The most distinctive residue of this site was a phenylalanine, set in the short Arg-Tyr-Phe-Gly-Pro stretch of the target, a LIM zinc-binding domain-containing protein from Tylenchina. LIM domains are small zinc-binding folds that often serve as docking surfaces for other proteins.

The target sequence was: MHIPGNNPPLCDICSEPVDFTEPKVKIQKQIIHKECFKCIICDEQLEIGCCAMDHGLCRYFGPMWFCQVHMGLGSGEKYALMKQRMQEMRQK

The binder was a nanobody, and its starting sequence was: QVQLQESGGGLVQPGGSLRLSCAASGTRIGRNEMGWYRQAPGKERELVASIFGLRLTDYAESVEGRFTISRDNVKNTLYLQMNSLKPEDTAMYYCRDDTRGSWGQGTQVTVSS

Here is the predicted structure of the unmutated complex.
Amino acid sequence: MHIPGNNPPLCDICSEPVDFTEPKVKIQKQIIHKECFKCIICDEQLEIGCCAMDHGLCRYFGPMWFCQVHMGLGSGEKYALMKQRMQEMRQK
Amino acid sequence: QVQLQESGGGLVQPGGSLRLSCAASGTRIGRNEMGWYRQAPGKERELVASIFGLRLTDYAESVEGRFTISRDNVKNTLYLQMNSLKPEDTAMYYCRDDTRGSWGQGTQVTVSS
């Protein structure tokens, strides 16, 4: 019995399957839904070459990406902004 | 339409443990900010724990070190592991999709000897 296709890879941000029909980004050995490839602080849609991870934060909290505006901040400031975002979403 | 259904509540002795589950449908929780809230009689609903991304979490001071929020994106289910339970943890516990503002129906946790 043949099972059509292989299991799709999982998105490194949301851990849900990335179907072959979905837009995706492959970067630094991660596979990410295009929809999930957003700045963790401000939700700006990211493009390759205009974003960066923070090695220190990713070690503790998992993969996350920052836009050109936020990628240049210190890790402590990035962390504070991420926590502020979580608080703001809770108040919606 | 988002639906969140909590389960796993019950009566437990002080020092005991419970694991709450929140089964989601109509949304994929792996992409959303998710949280657990509680409301004791006569009190306002308060945050217990929230999660965003893989391991970015927030906890109320009163539960930090005792409770752990997590999720299983394959099962589309949010969890709250509650250890070292105290009588003051007695409340109705609610799952919330913080991104969409959707609430579950709640599950009662009662900690009493």
């Amino acid at each position: 019995m043949h099972i059509p296709g292989n299991n799709p890879p999982l998105c490194d941000i949301c851990s849900e399957p990335v179907d072959f029909t979905e837009p995706k980004v492959k970067i630094q050995k991660q596979i990410i839904h295009k929809e999930c490839f957003k700045c963790i602080i401000c939700d700006e849609q990211l493009e390759i070459g205009c974003c960066a991870m923070d090695h220190g934060l990713c070690r503790y909290f998992g993969p996350m990406w920052f836009c050109q505006v936020h990628m240049g901040l210190g890790s402590g400031e990035k962390y504070a902004l991420m926590k502020q975002r979580m608080q703001e979403m809770r108040q919606k | 339409q988002v639906q969140l259904q909590e389960s796993g509540g019950g009566l437990v002795q002080p020092g005991g443990s419970l694991r709450l589950s929140c089964a989601a449908s109509g949304t994929r929780i792996g992409r959303n900010e998710m949280g657990w809230y509680r409301q004791a009689p006569g009190k306002e609903r308060e945050l217990v724990a929230s999660i965003f991304g893989l391991r970015l979490t927030d906890y109320a001071e009163s539960v930090e070190g005792r409770f752990t929020i997590s999720r299983d994106n394959v099962k589309n289910t949010l969890y709250l592991q509650m250890n070292s339970l105290k009588p003051e943890d007695t409340a109705m516990y609610y799952c919330r999709d913080d991104t969409r503002g959707s609430w579950g129906q709640g599950t009662q946790v009662t900690v009493s000897s």

Residues are numbered sequentially along each chain as shown, not by an antibody scheme. No binding was measured for anything described here; the structures and the effects of every swap are computed predictions.

In the starting model, the target's Phe61 met two residues of the binder's CDR2. Binder Arg55 lay against it and paired with it backbone to backbone, while binder Leu56 covered it together with Met82 and Met86. Around this centre the target offered a greasy helical face (Tyr79, Met82, Met86, Met89) interspersed with basic residues (Lys83, Arg85, Arg90). At the far edge, near Cys14 and Glu16, it met the binder's CDR1. Each step below changed the best design so far, called the parent.

Step 1: L54A

Leu54, in CDR2 of the binder, lay against Gly62 of the target, just beside Phe61. The swap cut this side chain back to a single methyl group. The L54A variant was scored against the parent, and its predicted binding was judged equivalent. Ala54 kept only light contact with Phe61, Gly62 and Pro63. The leucine had probably contributed little here, since its contact was already small. The parent was unchanged and kept Leu54.

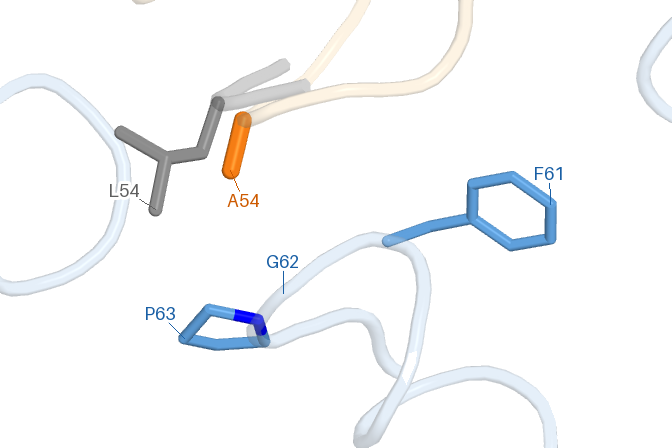
Close-up of L54A, with the old side chain in gray, the new one in orange and target residues Phe61, Gly62 and Pro63 in blue. Here and below, any dashes link polar atoms that lie close in one sampled model; the discussion ignores those that don't recur across predictions.

Step 2: R31K + R96A + D98G

Three binder residues changed together. Arg31, in CDR1, touched Cys14, His33 and Cys36, hydrogen-bonded to His33 and formed salt bridges with Glu16, Glu22 and Glu35. Arg96, in CDR3, hydrogen-bonded to the backbone of Arg90 and Lys92, and Asp98, also in CDR3, lay against Arg90. In terms of binding the target, R31K + R96A + D98G presumably made the binder far inferior to the parent. The model gave no reliable placement for any of the three new residues, so their contacts could not be read. The combination removed or altered several polar contacts at once, and the loss could not be assigned to any one swap. None was carried forward.

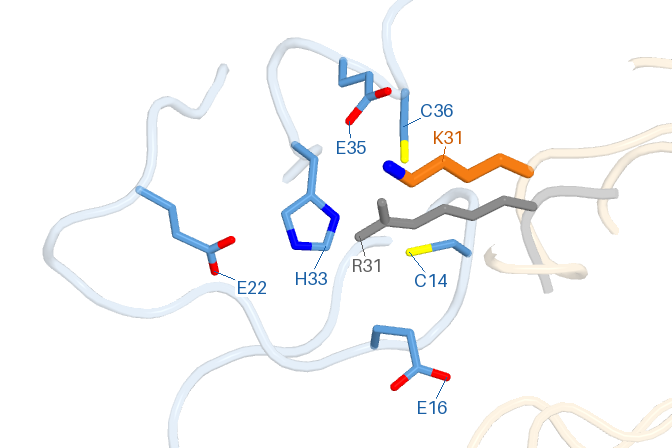
Close-up of R31K, with target residues Cys14, Glu16, Glu22, His33, Glu35 and Cys36.

Step 3: F52L

Phe52, in CDR2, rested on Ile40, Arg85 and Met86 of the target. The swap replaced its aromatic ring with a smaller aliphatic side chain. Relative to the parent, the predicted affinity of the F52L binder for the target was raised. Leu52 still met Ile40 and Met86 but no longer Arg85. Elsewhere, binder Arg31 gave up its hydrogen bond to His33, gained contact with Glu35 and a hydrogen bond to that residue's backbone, and came close to the like-charged Lys38. The contacts did not clearly explain the gain, though a smaller hydrophobic residue may simply have suited this spot better. Leu52 joined the parent.

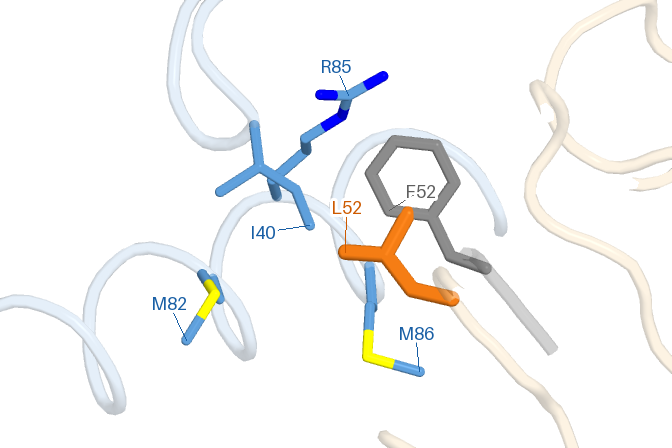
Close-up of F52L, with target residues Ile40, Met82, Arg85 and Met86.

Step 4: D98E

Asp98 of the binder now lay against Met89 and Arg90. The swap kept its negative charge and lengthened the side chain by one carbon. In comparison to the parent, the binder carrying D98E showed no predicted change in affinity for the target. Glu98 stayed against Arg90 but left Met89. Binder Glu33 gained a salt bridge with Arg90, while Arg31 lost its salt bridge and backbone hydrogen bond to Glu35. Keeping the same charge beside a basic residue probably explains why so little changed. The parent kept Asp98.

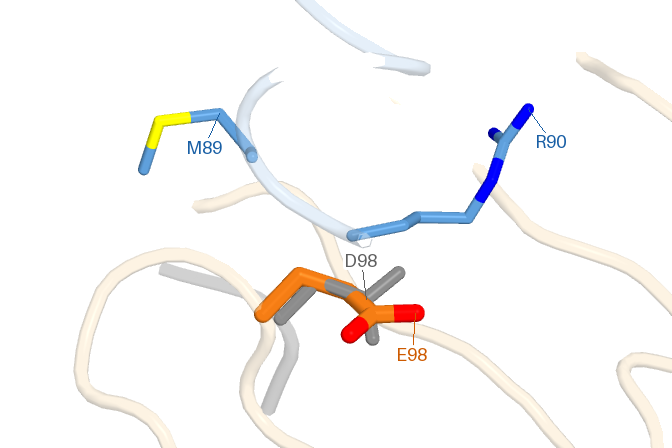
Close-up of D98E, with target residues Met89 and Arg90.

Step 5: G30N + L54A + R96E

Gly30, in CDR1, had only slight contact with Ile13 and Cys14. Leu54 likewise made light contact with Phe61, Gly62 and Pro63, and Arg96 held the backbone of Arg90 and Lys92 by hydrogen bonds. The G30N + L54A + R96E variant was scored against the parent, and its predicted binding was judged far worse. Asn30 now rested on Cys14, and Ala54 still grazed Phe61 and Gly62, but Glu96 had no lasting contact with the target. Asp98 gained a salt bridge with Lys92, and Arg31 lost its contacts with Glu35. The missing Arg96 hydrogen bonds may have mattered, although this trio could not separate the three effects. The parent was unchanged.

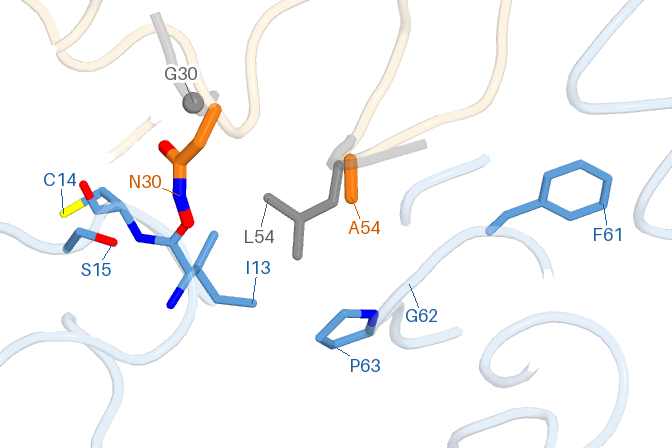
Close-up of G30N and L54A, with target residues Ile13, Cys14, Ser15, Phe61, Gly62 and Pro63.

Step 6: L56I

Leu56, in CDR2, sat among Phe61, Tyr79, Met82 and Met86 of the target. The swap kept its size and greasiness but changed its branching. In terms of binding the target, L56I presumably made the binder inferior to the parent. Ile56 still met Phe61 and Met82 and picked up Met64, but it lost Tyr79 and Met86. Arg31 also lost its contacts with Glu35. The altered shape probably covered the hydrophobic patch less well. The parent kept Leu56.

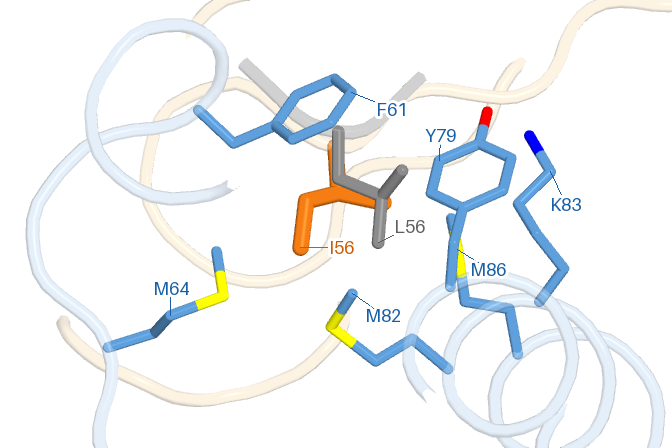
Close-up of L56I, with target residues Phe61, Met64, Tyr79, Met82, Lys83 and Met86.

Step 7: L52I

Leu52, itself carried forward from an earlier step, lay against Ile40 and Met86. This swap, too, exchanged leucine for its branched isomer. Relative to the parent, the predicted affinity of the L52I binder for the target was greatly lowered. The model did not settle on a dependable position for Ile52, so no contacts explain the drop. As the two residues are equal in size and greasiness, side-chain shape was the likeliest cause. Leu52 stayed.

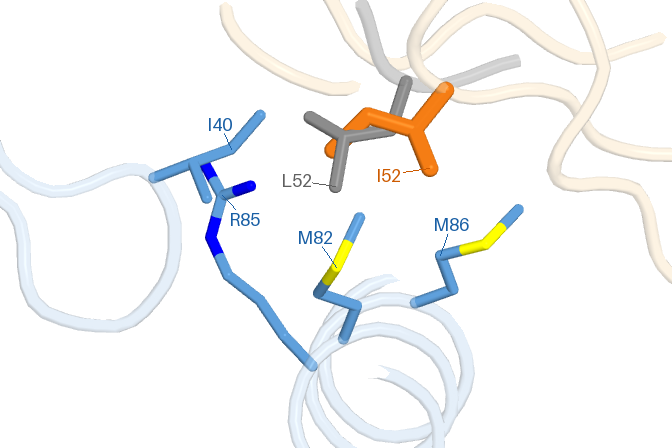
Close-up of L52I, with target residues Ile40, Met82, Arg85 and Met86.

Step 8: L56F

The swap returned to Leu56 and its neighbours Phe61, Tyr79, Met82 and Met86, this time introducing an aromatic ring. In comparison to the parent, the binder carrying L56F showed a predicted gain in affinity for the target. Phe56 kept all four neighbours and added Lys83. Arg31 shifted as well: it left Glu35, touched Ile13, formed a salt bridge with Asp43 and came near the like-charged Arg85. The larger ring probably covered more of the hydrophobic patch. Phe56 joined the parent.

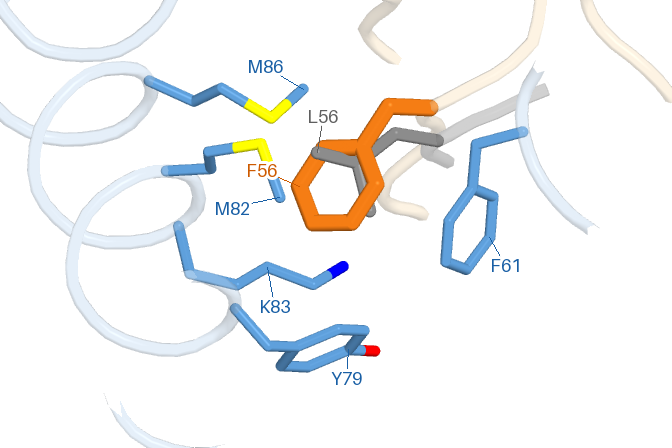
Close-up of L56F, with target residues Phe61, Tyr79, Met82, Lys83 and Met86.

Step 9: R28V + E33Q + D98E

Arg28, in CDR1, lay against Glu16 and formed a salt bridge with it. Glu33, also in CDR1, formed a salt bridge with Arg85 and touched Met89. Asp98 rested on Met89. The R28V + E33Q + D98E variant was scored against the parent, and its predicted binding was judged better. Val28 met Cys14 and Glu16, Gln33 hydrogen-bonded to the backbone of Met86 while touching Met86 and Met89, and Glu98 lay against Arg90. Arg31 traded Ile13 and Asp43 for Cys14, and Leu54 again touched Gly62. Two salt bridges had gone, so charge pairing did not explain the gain; the new contacts of Gln33 may have helped, but the trio could not show which swap mattered. All three joined the parent.

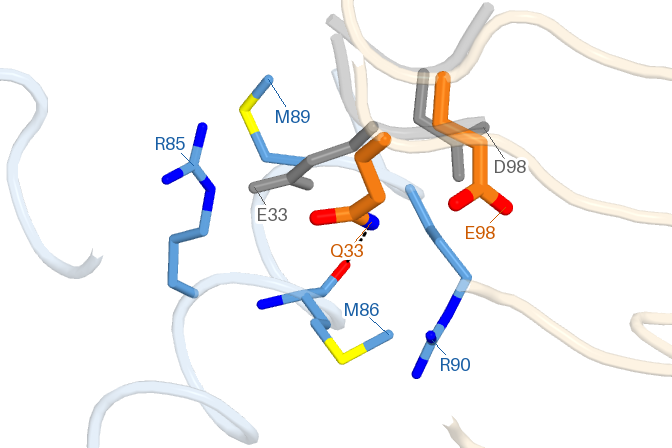
Close-up of E33Q and D98E, with target residues Arg85, Met86, Met89 and Arg90.

Step 10: S50W

Ser50, in CDR2, was a small residue hydrogen-bonded to Arg90. The swap put the largest natural side chain in its place. In terms of binding the target, S50W presumably made the binder far inferior to the parent. Trp50 lay against Met86, Gln87 and Arg90, but three neighbouring interactions vanished: the backbone hydrogen bond from Thr57 to Lys83, the Asp58 salt bridge with Arg90 and the Arg96 hydrogen bond to the backbone of Lys92. The bulk of tryptophan probably disturbed its surroundings. Ser50 stayed.

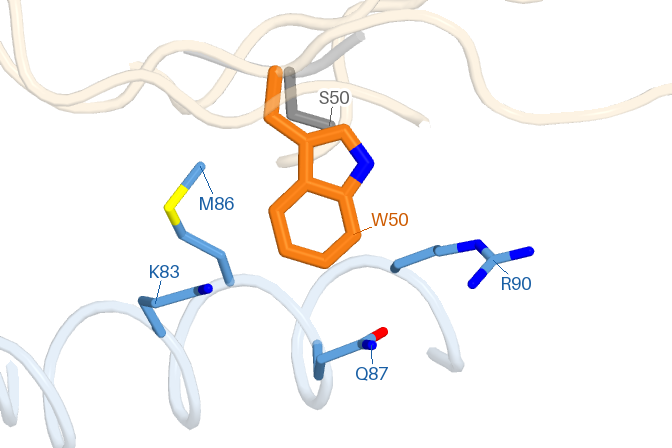
Close-up of S50W, with target residues Lys83, Met86, Gln87 and Arg90.

Step 11: D58S

Asp58, in CDR2, formed salt bridges with both Lys83 and Arg90 and also touched Met86. The swap left a small polar side chain without charge. Relative to the parent, the predicted affinity of the D58S binder for the target was lowered. Ser58 still touched Met86 and hydrogen-bonded to Arg90, but both salt bridges were gone. Losing a negative charge between two basic residues was the likely cause. Asp58 stayed.

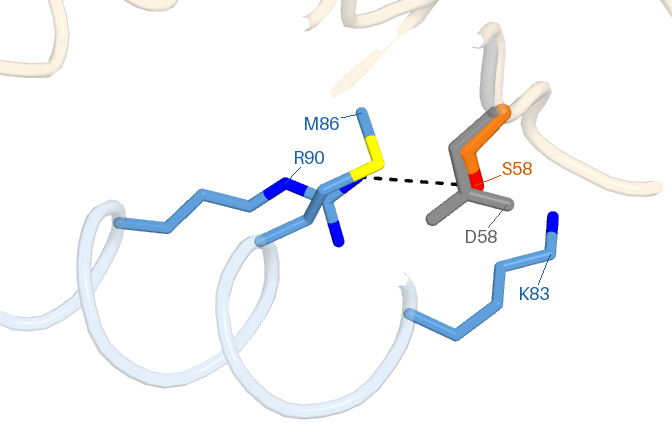
Close-up of D58S, with target residues Lys83, Met86 and Arg90.

Step 12: R55G

Arg55, in CDR2, hydrogen-bonded to the backbone of Tyr60 through its side chain, which also lay against Phe61, while its own backbone paired with that of Phe61. The swap removed the side chain entirely. In comparison to the parent, the binder carrying R55G showed a large predicted loss of affinity for the target. Gly55 kept only the backbone pairing with Phe61. Binder Asn73 gained a hydrogen bond to the backbone of Ile13, and Leu54 lost Gly62. The missing arginine side chain, with its polar and packing contacts, probably accounted for the drop. Arg55 stayed.

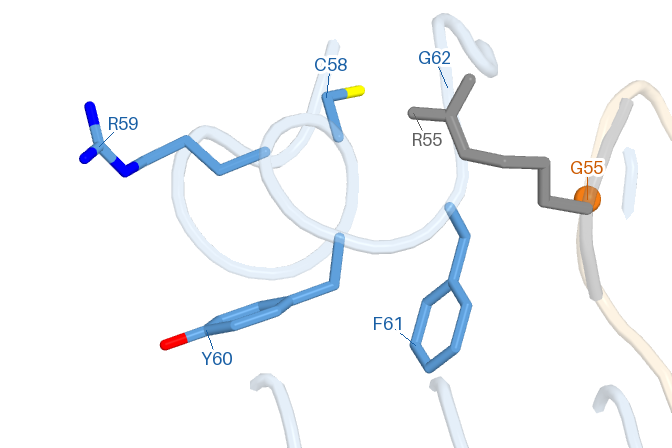
Close-up of R55G, with target residues Cys58, Arg59, Tyr60, Phe61 and Gly62.

Step 13: R96W

Arg96 hydrogen-bonded to the backbone of Arg90 and Lys92. Here it was changed alone, to a large aromatic residue. The R96W variant was scored against the parent, and its predicted binding was judged far worse. Trp96 lay against Met89 and Lys92. Gln33 moved its hydrogen bond from the backbone of Met86 to Arg85, Tyr37 hydrogen-bonded to the backbone of Met89, Leu47 touched Met89, and Arg31 left Cys14. The new contacts evidently did not make up for Arg96's lost hydrogen bonds in the prediction. Arg96 stayed.

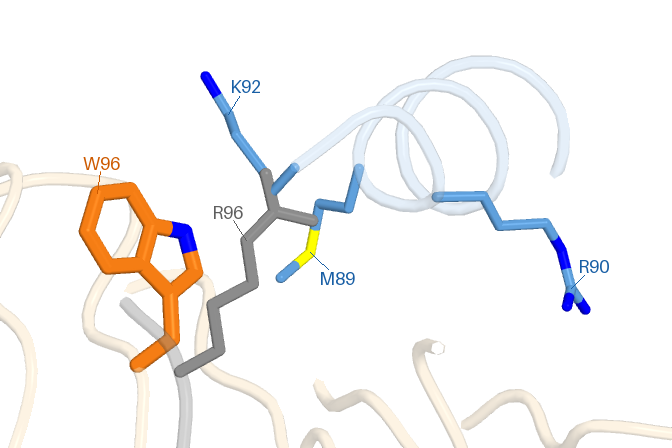
Close-up of R96W, with target residues Met89, Arg90 and Lys92.

Step 14: G30R + R31F + L54F

Gly30 grazed Ile13 and Cys14, Arg31 lay against Cys14 and Cys36, and Leu54 touched Gly62. The swaps moved the positive charge from position 31 to position 30 and added two aromatic rings. In terms of binding the target, G30R + R31F + L54F presumably made the binder far inferior to the parent. Arg30 met Cys14, His33 and Cys36 and formed a salt bridge with Glu35, Phe31 rested on Ile13 and Ile40, and Phe54 touched Gly62 and Pro63. Only Val28's contact with Cys14 was lost. The contacts did not explain so large a drop, nor could it be divided among the three swaps. The parent was unchanged.

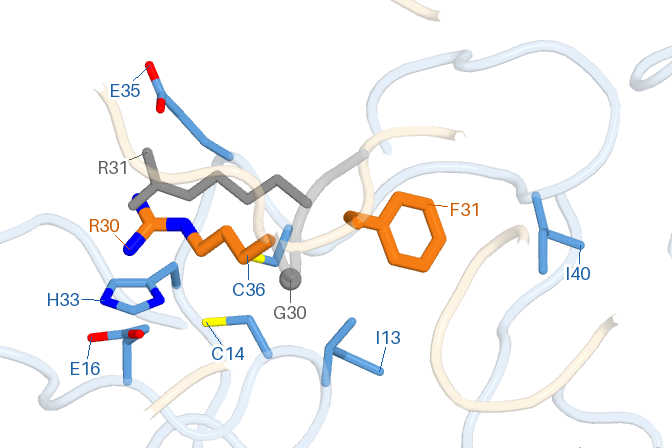
Close-up of R31F and G30R, with target residues Ile13, Cys14, Glu16, His33, Glu35, Cys36 and Ile40.

Step 15: G30V + Q33R + R96Y

Gly30 again had only slight contact with Ile13 and Cys14. Gln33 hydrogen-bonded to the backbone of Met86 and touched Met86 and Met89, and Arg96 held the backbone of Arg90 and Lys92. Relative to the parent, the predicted affinity of the G30V + Q33R + R96Y binder for the target was greatly lowered. Val30 had no lasting contact, Arg33 sat close to the like-charged Arg85 while hydrogen-bonding to its backbone, and Tyr96 rested on Met89. Contacts from Ser50 and Glu98 to Arg90, and from the Thr57 backbone to Lys83, disappeared, despite new ones from Leu47, Tyr59 and Asn73. The loss of Arg96 probably contributed, as R96W alone had also fared far worse, but the shares of the other two remained unknown. The parent was unchanged.

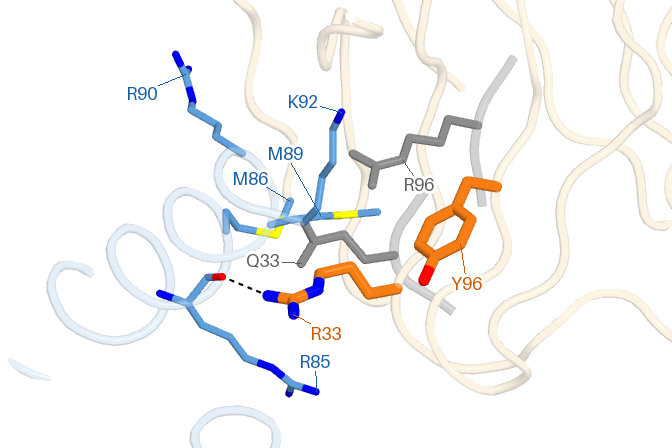
Close-up of Q33R and R96Y, with target residues Arg85, Met86, Met89, Arg90 and Lys92.

Step 16: D58F

Asp58 formed salt bridges with Lys83 and Arg90 and touched Met86. The swap replaced its charge with an aromatic ring. In comparison to the parent, the binder carrying D58F showed a large predicted loss of affinity for the target. Phe58 lay against Lys83, Met86 and Gln87. Ser50 lost its hydrogen bond to Arg90, Thr57 its backbone hydrogen bond to Lys83, and Val28 its contact with Cys14, while Asn73 gained a hydrogen bond to the backbone of Cys14. As with serine, the lost negative charge was the likely problem, perhaps worsened by the ring's bulk. Asp58 stayed.

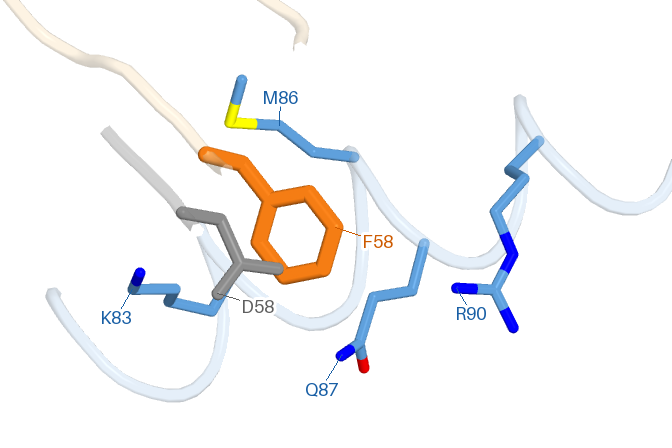
Close-up of D58F, with target residues Lys83, Met86, Gln87 and Arg90.

The best design

The best design was therefore the parent left by step 9, carrying R28V + E33Q + F52L + L56F + D98E. It was predicted to bind far better than the start, with a confidently modelled interface.

The final sequence was: QVQLQESGGGLVQPGGSLRLSCAASGTVIGRNQMGWYRQAPGKERELVASILGLRFTDYAESVEGRFTISRDNVKNTLYLQMNSLKPEDTAMYYCRDETRGSWGQGTQVTVSS

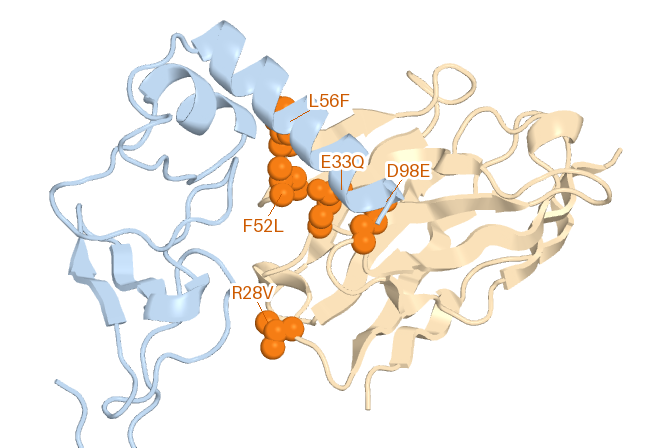
The whole final complex, with the target in pale blue, the binder in pale orange and the side chains that differ from the start as orange spheres.

What this target wants from a binder

The predictions favor a CDR2-centred interface. Position 56 wants a broad hydrophobic side chain over Phe61, Tyr79, Met82 and Met86: phenylalanine ranked above leucine, and leucine above isoleucine. Position 52, near Ile40 and Met86, favors leucine over both phenylalanine and isoleucine, so greasiness alone is not enough.

Between these hydrophobic contacts, polar residues hold the basic rim and the backbone. Position 58 wants aspartate facing Lys83 and Arg90, as neither serine nor phenylalanine replaced it well. Position 55 wants arginine for Tyr60 and Phe61. Position 96 wants arginine for the backbone of Arg90 and Lys92; tryptophan failed there alone, and alanine, glutamate and tyrosine appeared only in combinations that did poorly. Position 50 favors small serine over bulky tryptophan.

Other positions are less settled. Position 98 accepts aspartate or glutamate, and position 54 tolerated alanine when tested alone. Valine at 28 and glutamine at 33 came in with a gain but were never isolated. Changes at 30 and 31 appeared only in combinations that lost, so their own effects are unknown. The predictions advise against giving up the negative charge at 58 or the arginines at 55 and 96, and against forcing bulk into position 50. Placing another positive charge beside Arg85 also looks unwise, though that was tested only in company.